# Mutating a minibinder against a DinB-like protein

The site on this bacterial DinB-like domain-containing protein poses a mixed chemical problem: aromatic rings and prolines lie alongside histidines and charged side chains of both signs. A binder has to cover the nonpolar surface while leaving polar groups with partners or access to water.

Target sequence: MEKLNANEYNPFYQPYIDAVLAQNKNILELLDYAEKIAVDRLQYLTKSQQEFRYDEGKWSIKEILQHLIDAERIFCYRALRFARFDKTDLAGFDENHYVAHSFCEAKDFDELLAEFKVVRKCSKMLFKNFSADILKNQGLANGNNMSVRAIGYVIAGHQLHHLDVIKERYLGV

Starting minibinder, 83 residues: SEERERRKESMRRVFGYLISEASPEGAERLAELYEELIAAYEAGDDEAAEETLRRVIEELEDELPKYNLDFLYDYYGIRRLRR

Modelled complex:
């Protein structure tokens, strides 16, 4: 990963950036890497595992998967607008509210995983077509500056983090 | 160690940002709790650090309810610091 400056992303995302630094991969490689881990870890979960919460008030694995899908769509929306030189300060979103109103408990887990793969394919096509100059474009989301390339790294790092949590806190490995 | 210092700097950046997003009253309470957290962390008092981290995150969740902040606990908890 070439020299991502700290001023290209909201400090909130620092743990996600740290996760991708460990991989020494470009954005497309990181997206493929995170997808492979997600599919490998999630595709054979039992219904009991899919619905498991490690503590009161925590998301289930199904809710985490829904959140990953939602967040990737939002991040790609932001990347698109910043790539188009849009200077509008883009709204944030309430993660807990989105999960609560996704009604994902009634959704089929294999269909959610299929949706994750479709969204990932769209994300990869979007980033594949950005020039090196466009990847450096910056814009505002929730009042904070962020570059197009930083968004790409955050998509992957955010998912790698949640996948680590699933491995350690939900599956016990 | 160098890894411990990097993690401490990362924690400062993240919590500093989140505290700045809280209400003035909440930010004042959080700043005091965060100083207590850092003191416990530097003293090697794992029990106090873990309890104080829980309190910081709970107060942040009350101030910033649109975020799921579980990752902070998973990332900066004592279990993670020992890896």
């Amino acid at each position: 990963m070439e020299k991502l400056n700290a001023n290209e992303y909201n400090p909130f995302y620092q743990p996600y950036i740290d996760a991708v630094l460990a991989q020494n991969k470009n954005i497309l490689e990181l997206l493929d890497y995170a997808e492979k881990i997600a599919v490998d870890r999630l595709q054979y979960l039992t219904k009991s595992q899919q619905e498991f919460r490690y503590d009161e008030g925590k998301w289930s694995i199904k809710e985490i998967l829904q959140h990953l899908i939602d967040a990737e769509r939002i991040f790609c929306y932001r990347a698109l607008r910043f790539a188009r030189f849009d200077k509008t300060d883009l709204a944030g979103f309430d993660e807990n509210h989105y999960v609560a109103h996704s009604f994902c408990e009634a959704k089929d887990f294999d269909e959610l995983l299929a949706e994750f793969k479709v969204v990932r394919k769209c994300s990869k096509m979007l980033f594949k077509n950005f020039s090196a100059d466009i990847l450096k474009n910056q814009g505002l989301a929730n009042g904070n500056n962020m570059s197009v390339r930083a968004i790409g790294y955050v998509i992957a790092g955010h998912q790698l983090h949640h996948l680590d949590v699933i491995k350690e806190r939900y599956l016990g490995v | 160690s160098e890894e411990r210092e990097r993690r401490k700097e990362s924690m400062r950046r993240v919590f500093g940002y989140l505290i700045s997003e809280a209400s003035p009253e909440g930010a004042e309470r959080l700043a005091e709790l965060y100083e207590e957290l850092i003191a416990a962390y530097e003293a090697g008092d794992d029990e106090a650090a873990e309890e104080t981290l829980r309190r910081v995150i709970e107060e942040l969740e009350d101030e910033l309810p649109k975020y799921n902040l579980d990752f902070l606990y998973d990332y900066y908890g004592i279990r993670r610091l020992r890896r």

Every structure here is predicted and every outcome comes from scoring the modelled interface, so nothing is measured. Each variant is compared with the parent sequence, the best design up to that point.

## F71M

Q: What does F71M, in the binder's helix 4, do?

A: The variant scores level with the parent sequence and is not kept. Phe71 rests against target Phe12, Pro15, Tyr16 and His161, while methionine retains Phe12 and Tyr16. A flexible hydrophobic chain seems able to stand in for the ring.

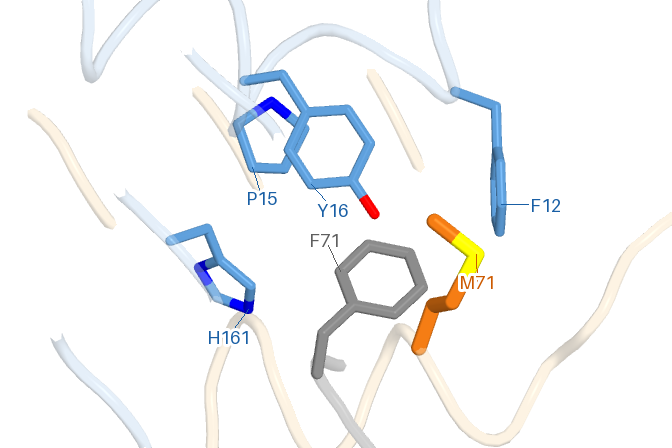
F71M beside target Phe12, Pro15, Tyr16 and His161, with the old side chain gray, the new one orange and target residues blue. Only one of the repeated predictions is pictured each time, with dashes for its possible hydrogen bonds; the text follows the consensus of the predictions, so the two can differ.

## R83K

Q: How does R83K, at the binder's C-terminus, fare?

A: The score is about unchanged, so Arg83 stays. Its salt bridge to target Glu168 disappears, and lysine finds no lasting partner. This terminal ion pair probably contributes little.

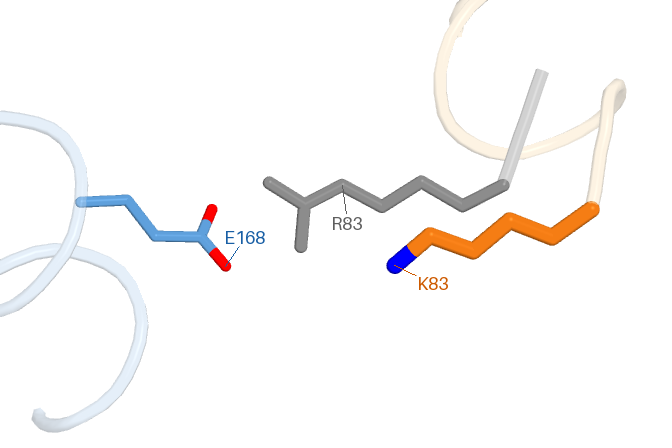
R83K with target Glu168.

## R82G

Q: What follows from R82G, at the end of helix 4?

A: This variant roughly ties with the parent sequence and is set aside. Neither arginine nor glycine makes a persistent target contact here, which fits the outcome.

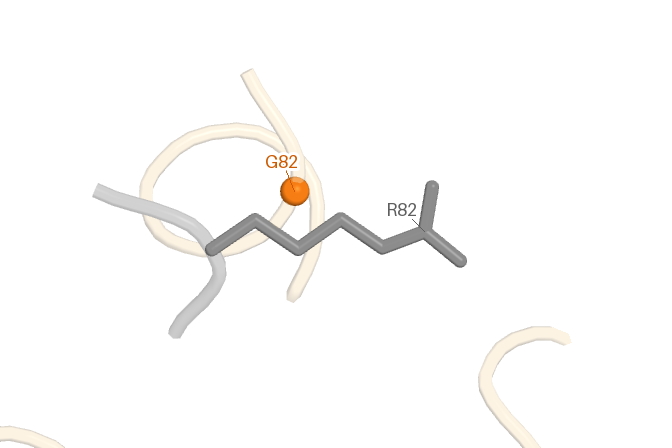
R82G, with no target residue near enough to draw.

## R13E, D70T and D74K

Q: What happens when R13E in helix 1 joins D70T and D74K in helix 4?

A: The variant scores far below the parent sequence and is dropped. In the parent, Arg13 lies against target Pro11 and hydrogen-bonds to Gln14, while binder Asp70 and Asp74 pair with target Lys58 and Arg169, respectively. The mutated binder cannot be placed reliably. Removing both acids and putting lysine near an arginine plausibly spoils the charge match, though no mutation is tested alone.

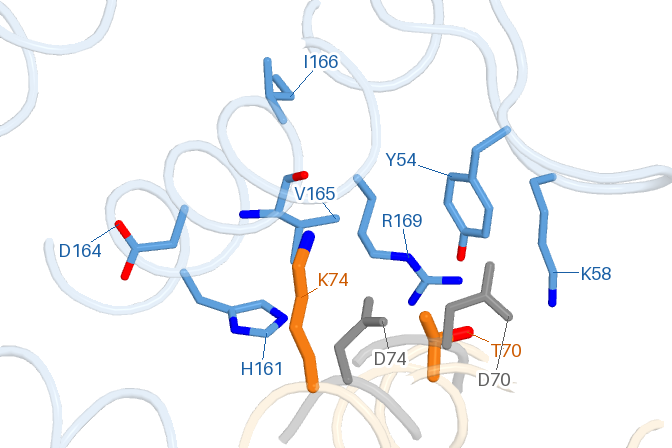
D74K and D70T laid onto the parent's pose, with target Tyr54, Lys58, Val165 and Arg169.

## S10H, R13L and P65Q

Q: How do S10H and R13L in helix 1 perform with the loop mutation P65Q?

A: They score below the parent sequence and are not retained. Binder Ser10 only grazes target Gln14 and Asp18, as Pro65 does target Asn96. Arg13 is more engaged, and leucine cannot reproduce its side-chain hydrogen bonding. That makes R13L a suspect, but the mutations come together and the variant's placement is uncertain.

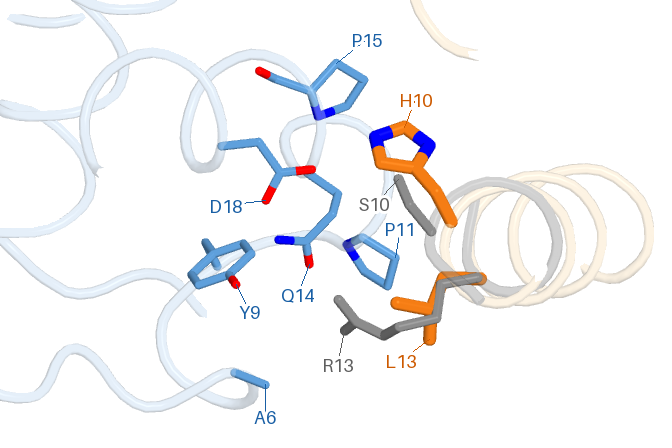
R13L and S10H laid onto the parent's pose, near target Pro11, Gln14, Pro15 and Asp18.

## N68E

Q: What is the effect of N68E in helix 4?

A: It scores above the parent sequence and is carried forward. Asn68 touches target Trp59 and hydrogen-bonds to Asn96, whereas Glu68 lies against target Phe12, and the binder shifts. Binder Val14 now reaches Phe12 as Tyr67 leaves it, Arg13 adds packing against target Gln14, and binder Lys66 hydrogen-bonds to the backbone of target Gly57. Glutamate forms no salt bridge to the target, so the benefit may come from this repositioning.

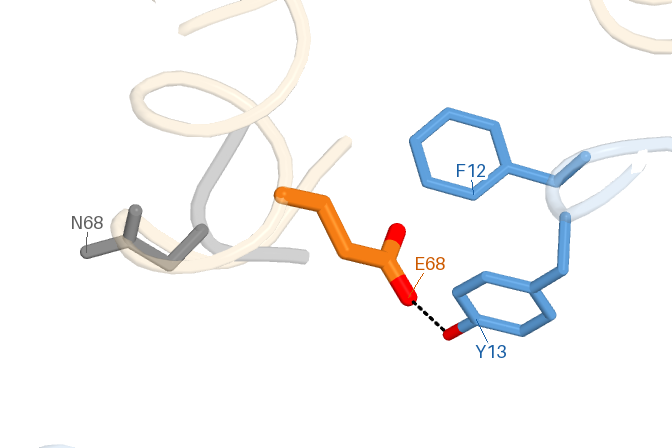
N68E with target Phe12 and Tyr13, the old binder laid onto the new pose.

## R6L, K66H and Y67L

Q: Where does a variant with R6L in helix 1 and K66H and Y67L in helix 4 land?

A: It scores far below the parent sequence and is discarded. Binder Tyr67 nestles among target Trp59, His67, Glu95 and His162, hydrogen-bonding to His67, His158 and His162. Leucine, with no ring or hydroxyl, keeps none of this. Binder His66 loses the bond to target Gly57 and only brushes Asp94, Leu6 gives up a faint touch on target Asp18, and the pose moves. Losing the tyrosine is the likeliest cause, although it is not isolated.

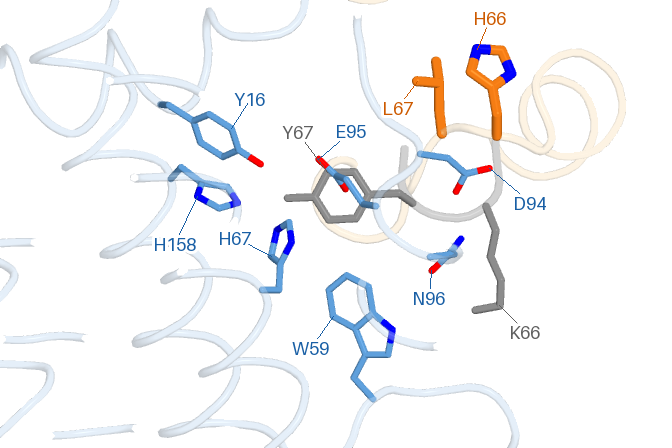
Y67L and K66H with target Trp59, His67, Asp94, Glu95 and His158.

## Y17V

Q: What does Y17V do in helix 1?

A: The score falls far below that of the parent sequence, so Tyr17 stays. Its ring lies against target Asn10 and Pro11, and with valine there is no dependable pose. A short, branched side chain probably cannot span the distance to this surface.

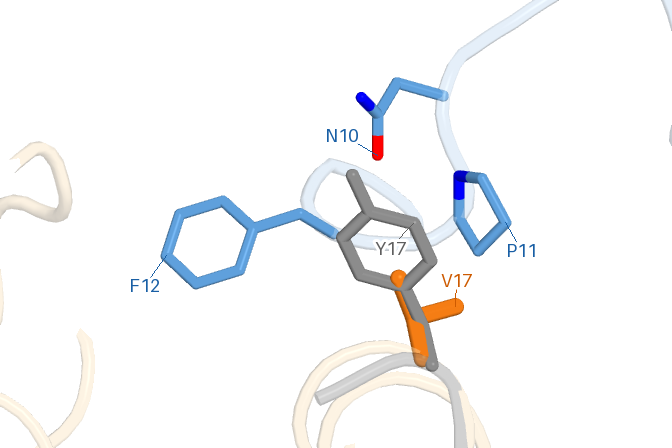
Y17V laid onto the parent's pose, beside target Asn10, Pro11 and Phe12.

## S10M, F71R and R83Y

Q: How does the binder respond to S10M, F71R and R83Y together?

A: It scores far below the parent sequence, which is retained. In the parent, Ser10 skims target Pro15 and Asp18, Arg83 hydrogen-bonds to the backbone of target Glu168, and Phe71 covers the patch around target Phe12 and Tyr16. The variant has no trustworthy placement. Burying arginine's charge on that largely nonpolar patch is a plausible cost, though the other mutations may contribute.

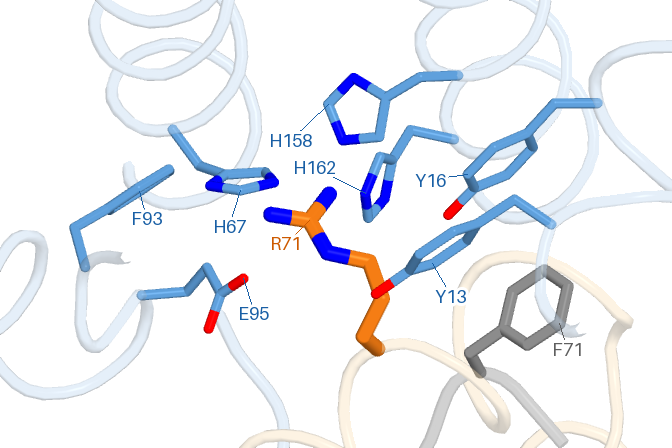
F71R laid onto the parent's pose, among target Tyr13, Tyr16, His67, Phe93, Glu95, His158 and His162.

## F71V

Q: What comes of F71V alone?

A: Valine scores below the parent sequence and is not adopted. It keeps target Phe12 and Tyr16 but loses Pro15 and His161, and binder Leu18 also leaves Phe12. Methionine gives up the same position-71 contacts in the earlier parent without penalty, so those losses are an incomplete explanation. Valine's smaller volume or weaker preference for helices may matter.

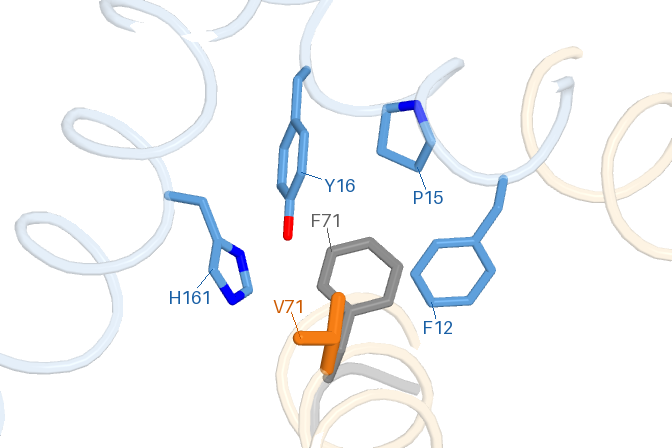
F71V with target Phe12, Pro15, Tyr16 and His161.

## G77V

Q: How does G77V, in helix 4, compare?

A: This variant scores above the parent sequence and replaces it. Glycine and valine both merely brush target Arg169. Binder Ile78 gains packing against target Glu168, while binder Tyr17, Leu72 and Tyr73 lose contact with target Pro11, Phe12 and Arg169, respectively. These changes do not clearly explain the gain; replacing a flexible glycine may steady the helix.

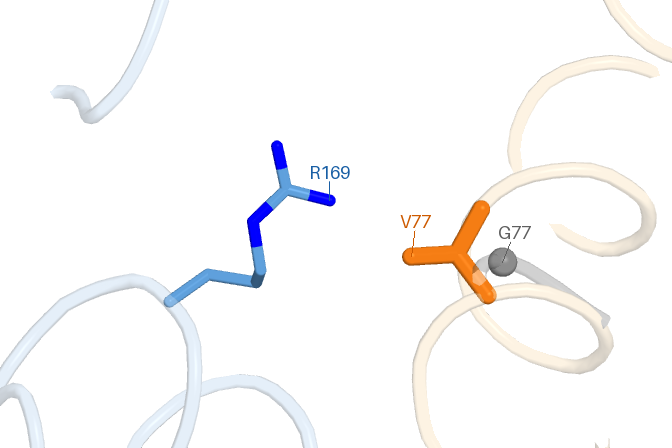
G77V beside target Arg169.

## R13F, E68L and I78K

Q: What results from R13F in helix 1 with E68L and I78K in helix 4?

A: The combination scores far below the parent sequence and is dropped. In the parent, Arg13 hydrogen-bonds to target Gln14 and the backbone of Ala6, Glu68 meets target Phe12, and Ile78 lies along target Val165, Glu168 and Arg169. No reliable pose emerges for the variant. Phenylalanine cannot supply arginine's hydrogen bonds, and lysine puts charge at a packing position, but the individual costs are unknown.

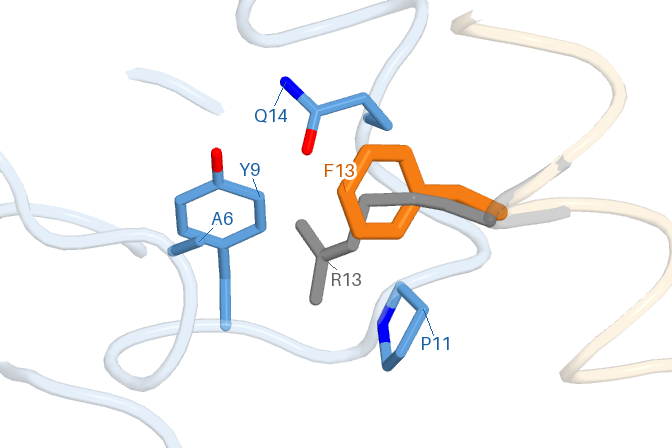
R13F laid onto the parent's pose, with target Ala6, Tyr9, Pro11 and Gln14.

## Y17Q, D70Y and R79Y

Q: How do Y17Q in helix 1 and D70Y and R79Y in helix 4 fare?

A: Together they score far below the parent sequence, and none is kept. Tyr17 had been covering target Asn10 and Phe12, with binder Asp70 and Arg79 forming salt bridges to target Lys58 and Asp164. The new contacts are uncertain. Losing the ring at position 17 could suffice, judging by Y17V, but both ion pairs are removed as well.

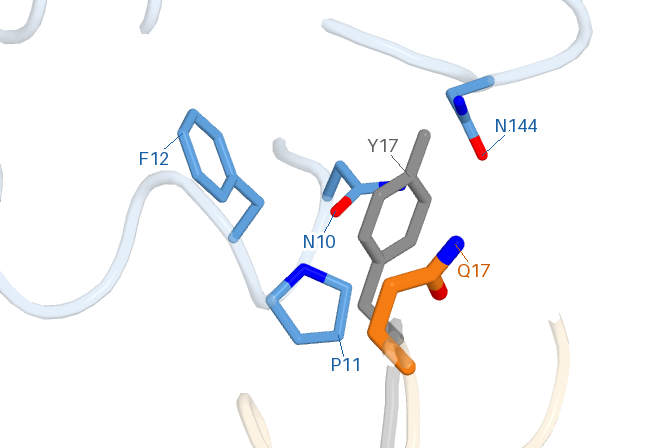
Y17Q with target Asn10, Pro11, Phe12 and Asn144.

## Y17S, F71Y and D74L

Q: What happens with Y17S, F71Y and D74L, across the same two helices?

A: The variant scores far below the parent sequence and is rejected. It cannot be positioned with confidence. Serine removes the Tyr17 ring, Tyr71 adds a hydroxyl at a largely nonpolar contact, and leucine cannot replace Asp74's salt bridge to target Arg169 or its hydrogen bond to Tyr54. Any of these could contribute.

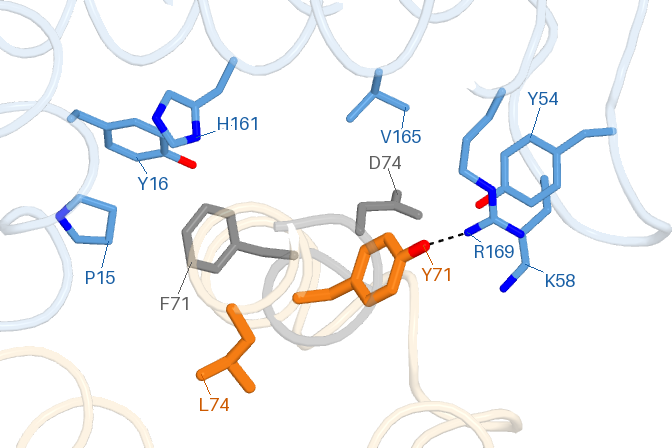
F71Y and D74L with target Pro15, Tyr16, Tyr54, His161, Val165 and Arg169.

## L72V

Q: What does L72V do in helix 4?

A: It scores on a par with the parent sequence, so Leu72 remains. Leucine has no stable target contact in this parent, and valine only grazes target Phe12. The position appears peripheral to the interface.

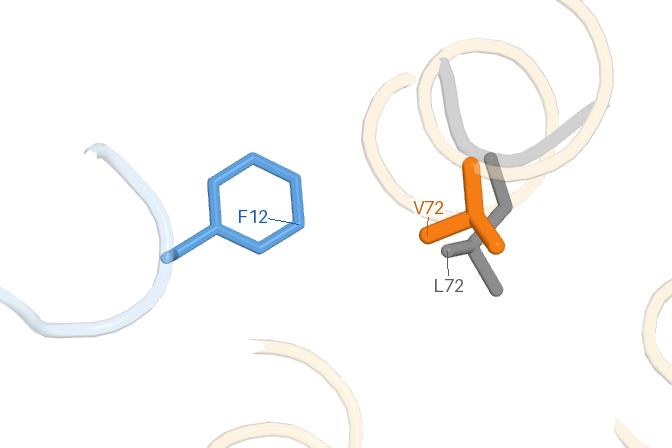
L72V near target Phe12.

## R7I, E21Q and F71M

Q: Where do R7I and E21Q in helix 1, combined with F71M, leave the design?

A: The variant scores above the parent sequence, and all three mutations are carried forward. Binder positions 7 and 21 have no lasting target contact before or after. Met71 holds target Phe12, Pro15 and Tyr16 but not His161. Binder Ile78 gains target Asp164, while Asp74 loses its bond to target Tyr54. Since F71M alone is neutral in the starting design, the gain may reflect indirect effects of the helix 1 mutations or a better fit for methionine in this parent.

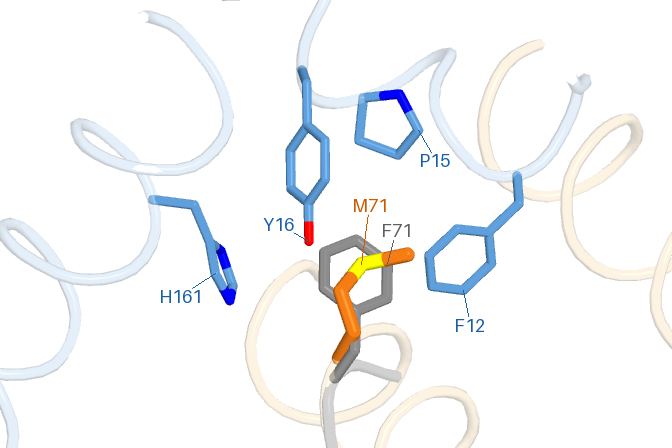
F71M with target Phe12, Pro15, Tyr16 and His161.

## E68N

Q: What is the effect of E68N, which restores the starting residue?

A: The reversion scores far below the parent sequence, so Glu68 stays. Asparagine trades packing against target Phe12 for a hydrogen bond to Glu95. Binder Tyr17 gains contacts with target Pro11 and Asn144, and binder Lys66 no longer sits near the like-charged target Lys58, but binder Arg6 and Ser10 release target Asp18. Both comparisons at position 68 favor glutamate, perhaps for how it seats the whole binder.

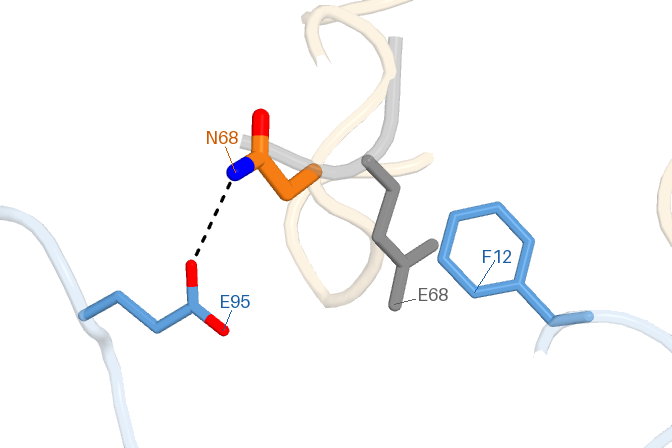
E68N with target Phe12 and Glu95.

## The overall best design

The best design carries R7I, E21Q, N68E, F71M and G77V. It scores far above the starting design, and its interface is predicted with confidence.

Final sequence: SEERERIKESMRRVFGYLISQASPEGAERLAELYEELIAAYEAGDDEAAEETLRRVIEELEDELPKYELDMLYDYYVIRRLRR

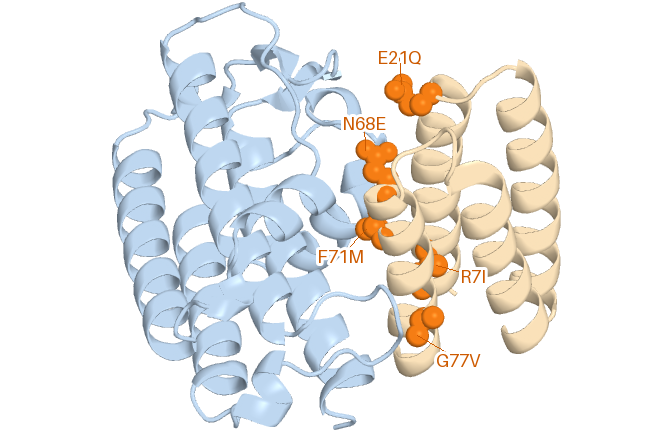
The final complex, with the target pale blue, the binder pale orange and side chains that differ from the start as orange spheres.

## What this target wants from a binder

The predictions favor covering target Phe12, Pro15 and Tyr16 from helices 1 and 4, with binder Val14, Tyr17, Glu68, Met71 and Tyr75 sharing the work. Single mutations give the firmest guidance: tyrosine over valine at 17, glutamate over asparagine at 68, a sizeable hydrophobic residue such as phenylalanine or methionine at 71, and valine over glycine at 77.

Around that patch, the models favor matched polar groups. Binder Tyr67 hydrogen-bonds to the target's histidines, Arg13 to target Gln14 and the Ala6 backbone, and binder Asp70 and Asp74 pair with target Lys58 and Arg169. Binder Ile78 adds nonpolar packing around target Val165. Support for these choices is less direct, since they are mutated only in combinations.

For predicted binding, the changes to avoid are shrinking binder positions 17 or 71 to valine and returning 68 to asparagine. Putting charge at 71, removing the acids at 70 and 74, or replacing Arg13 or Tyr67 is probably unfavorable too.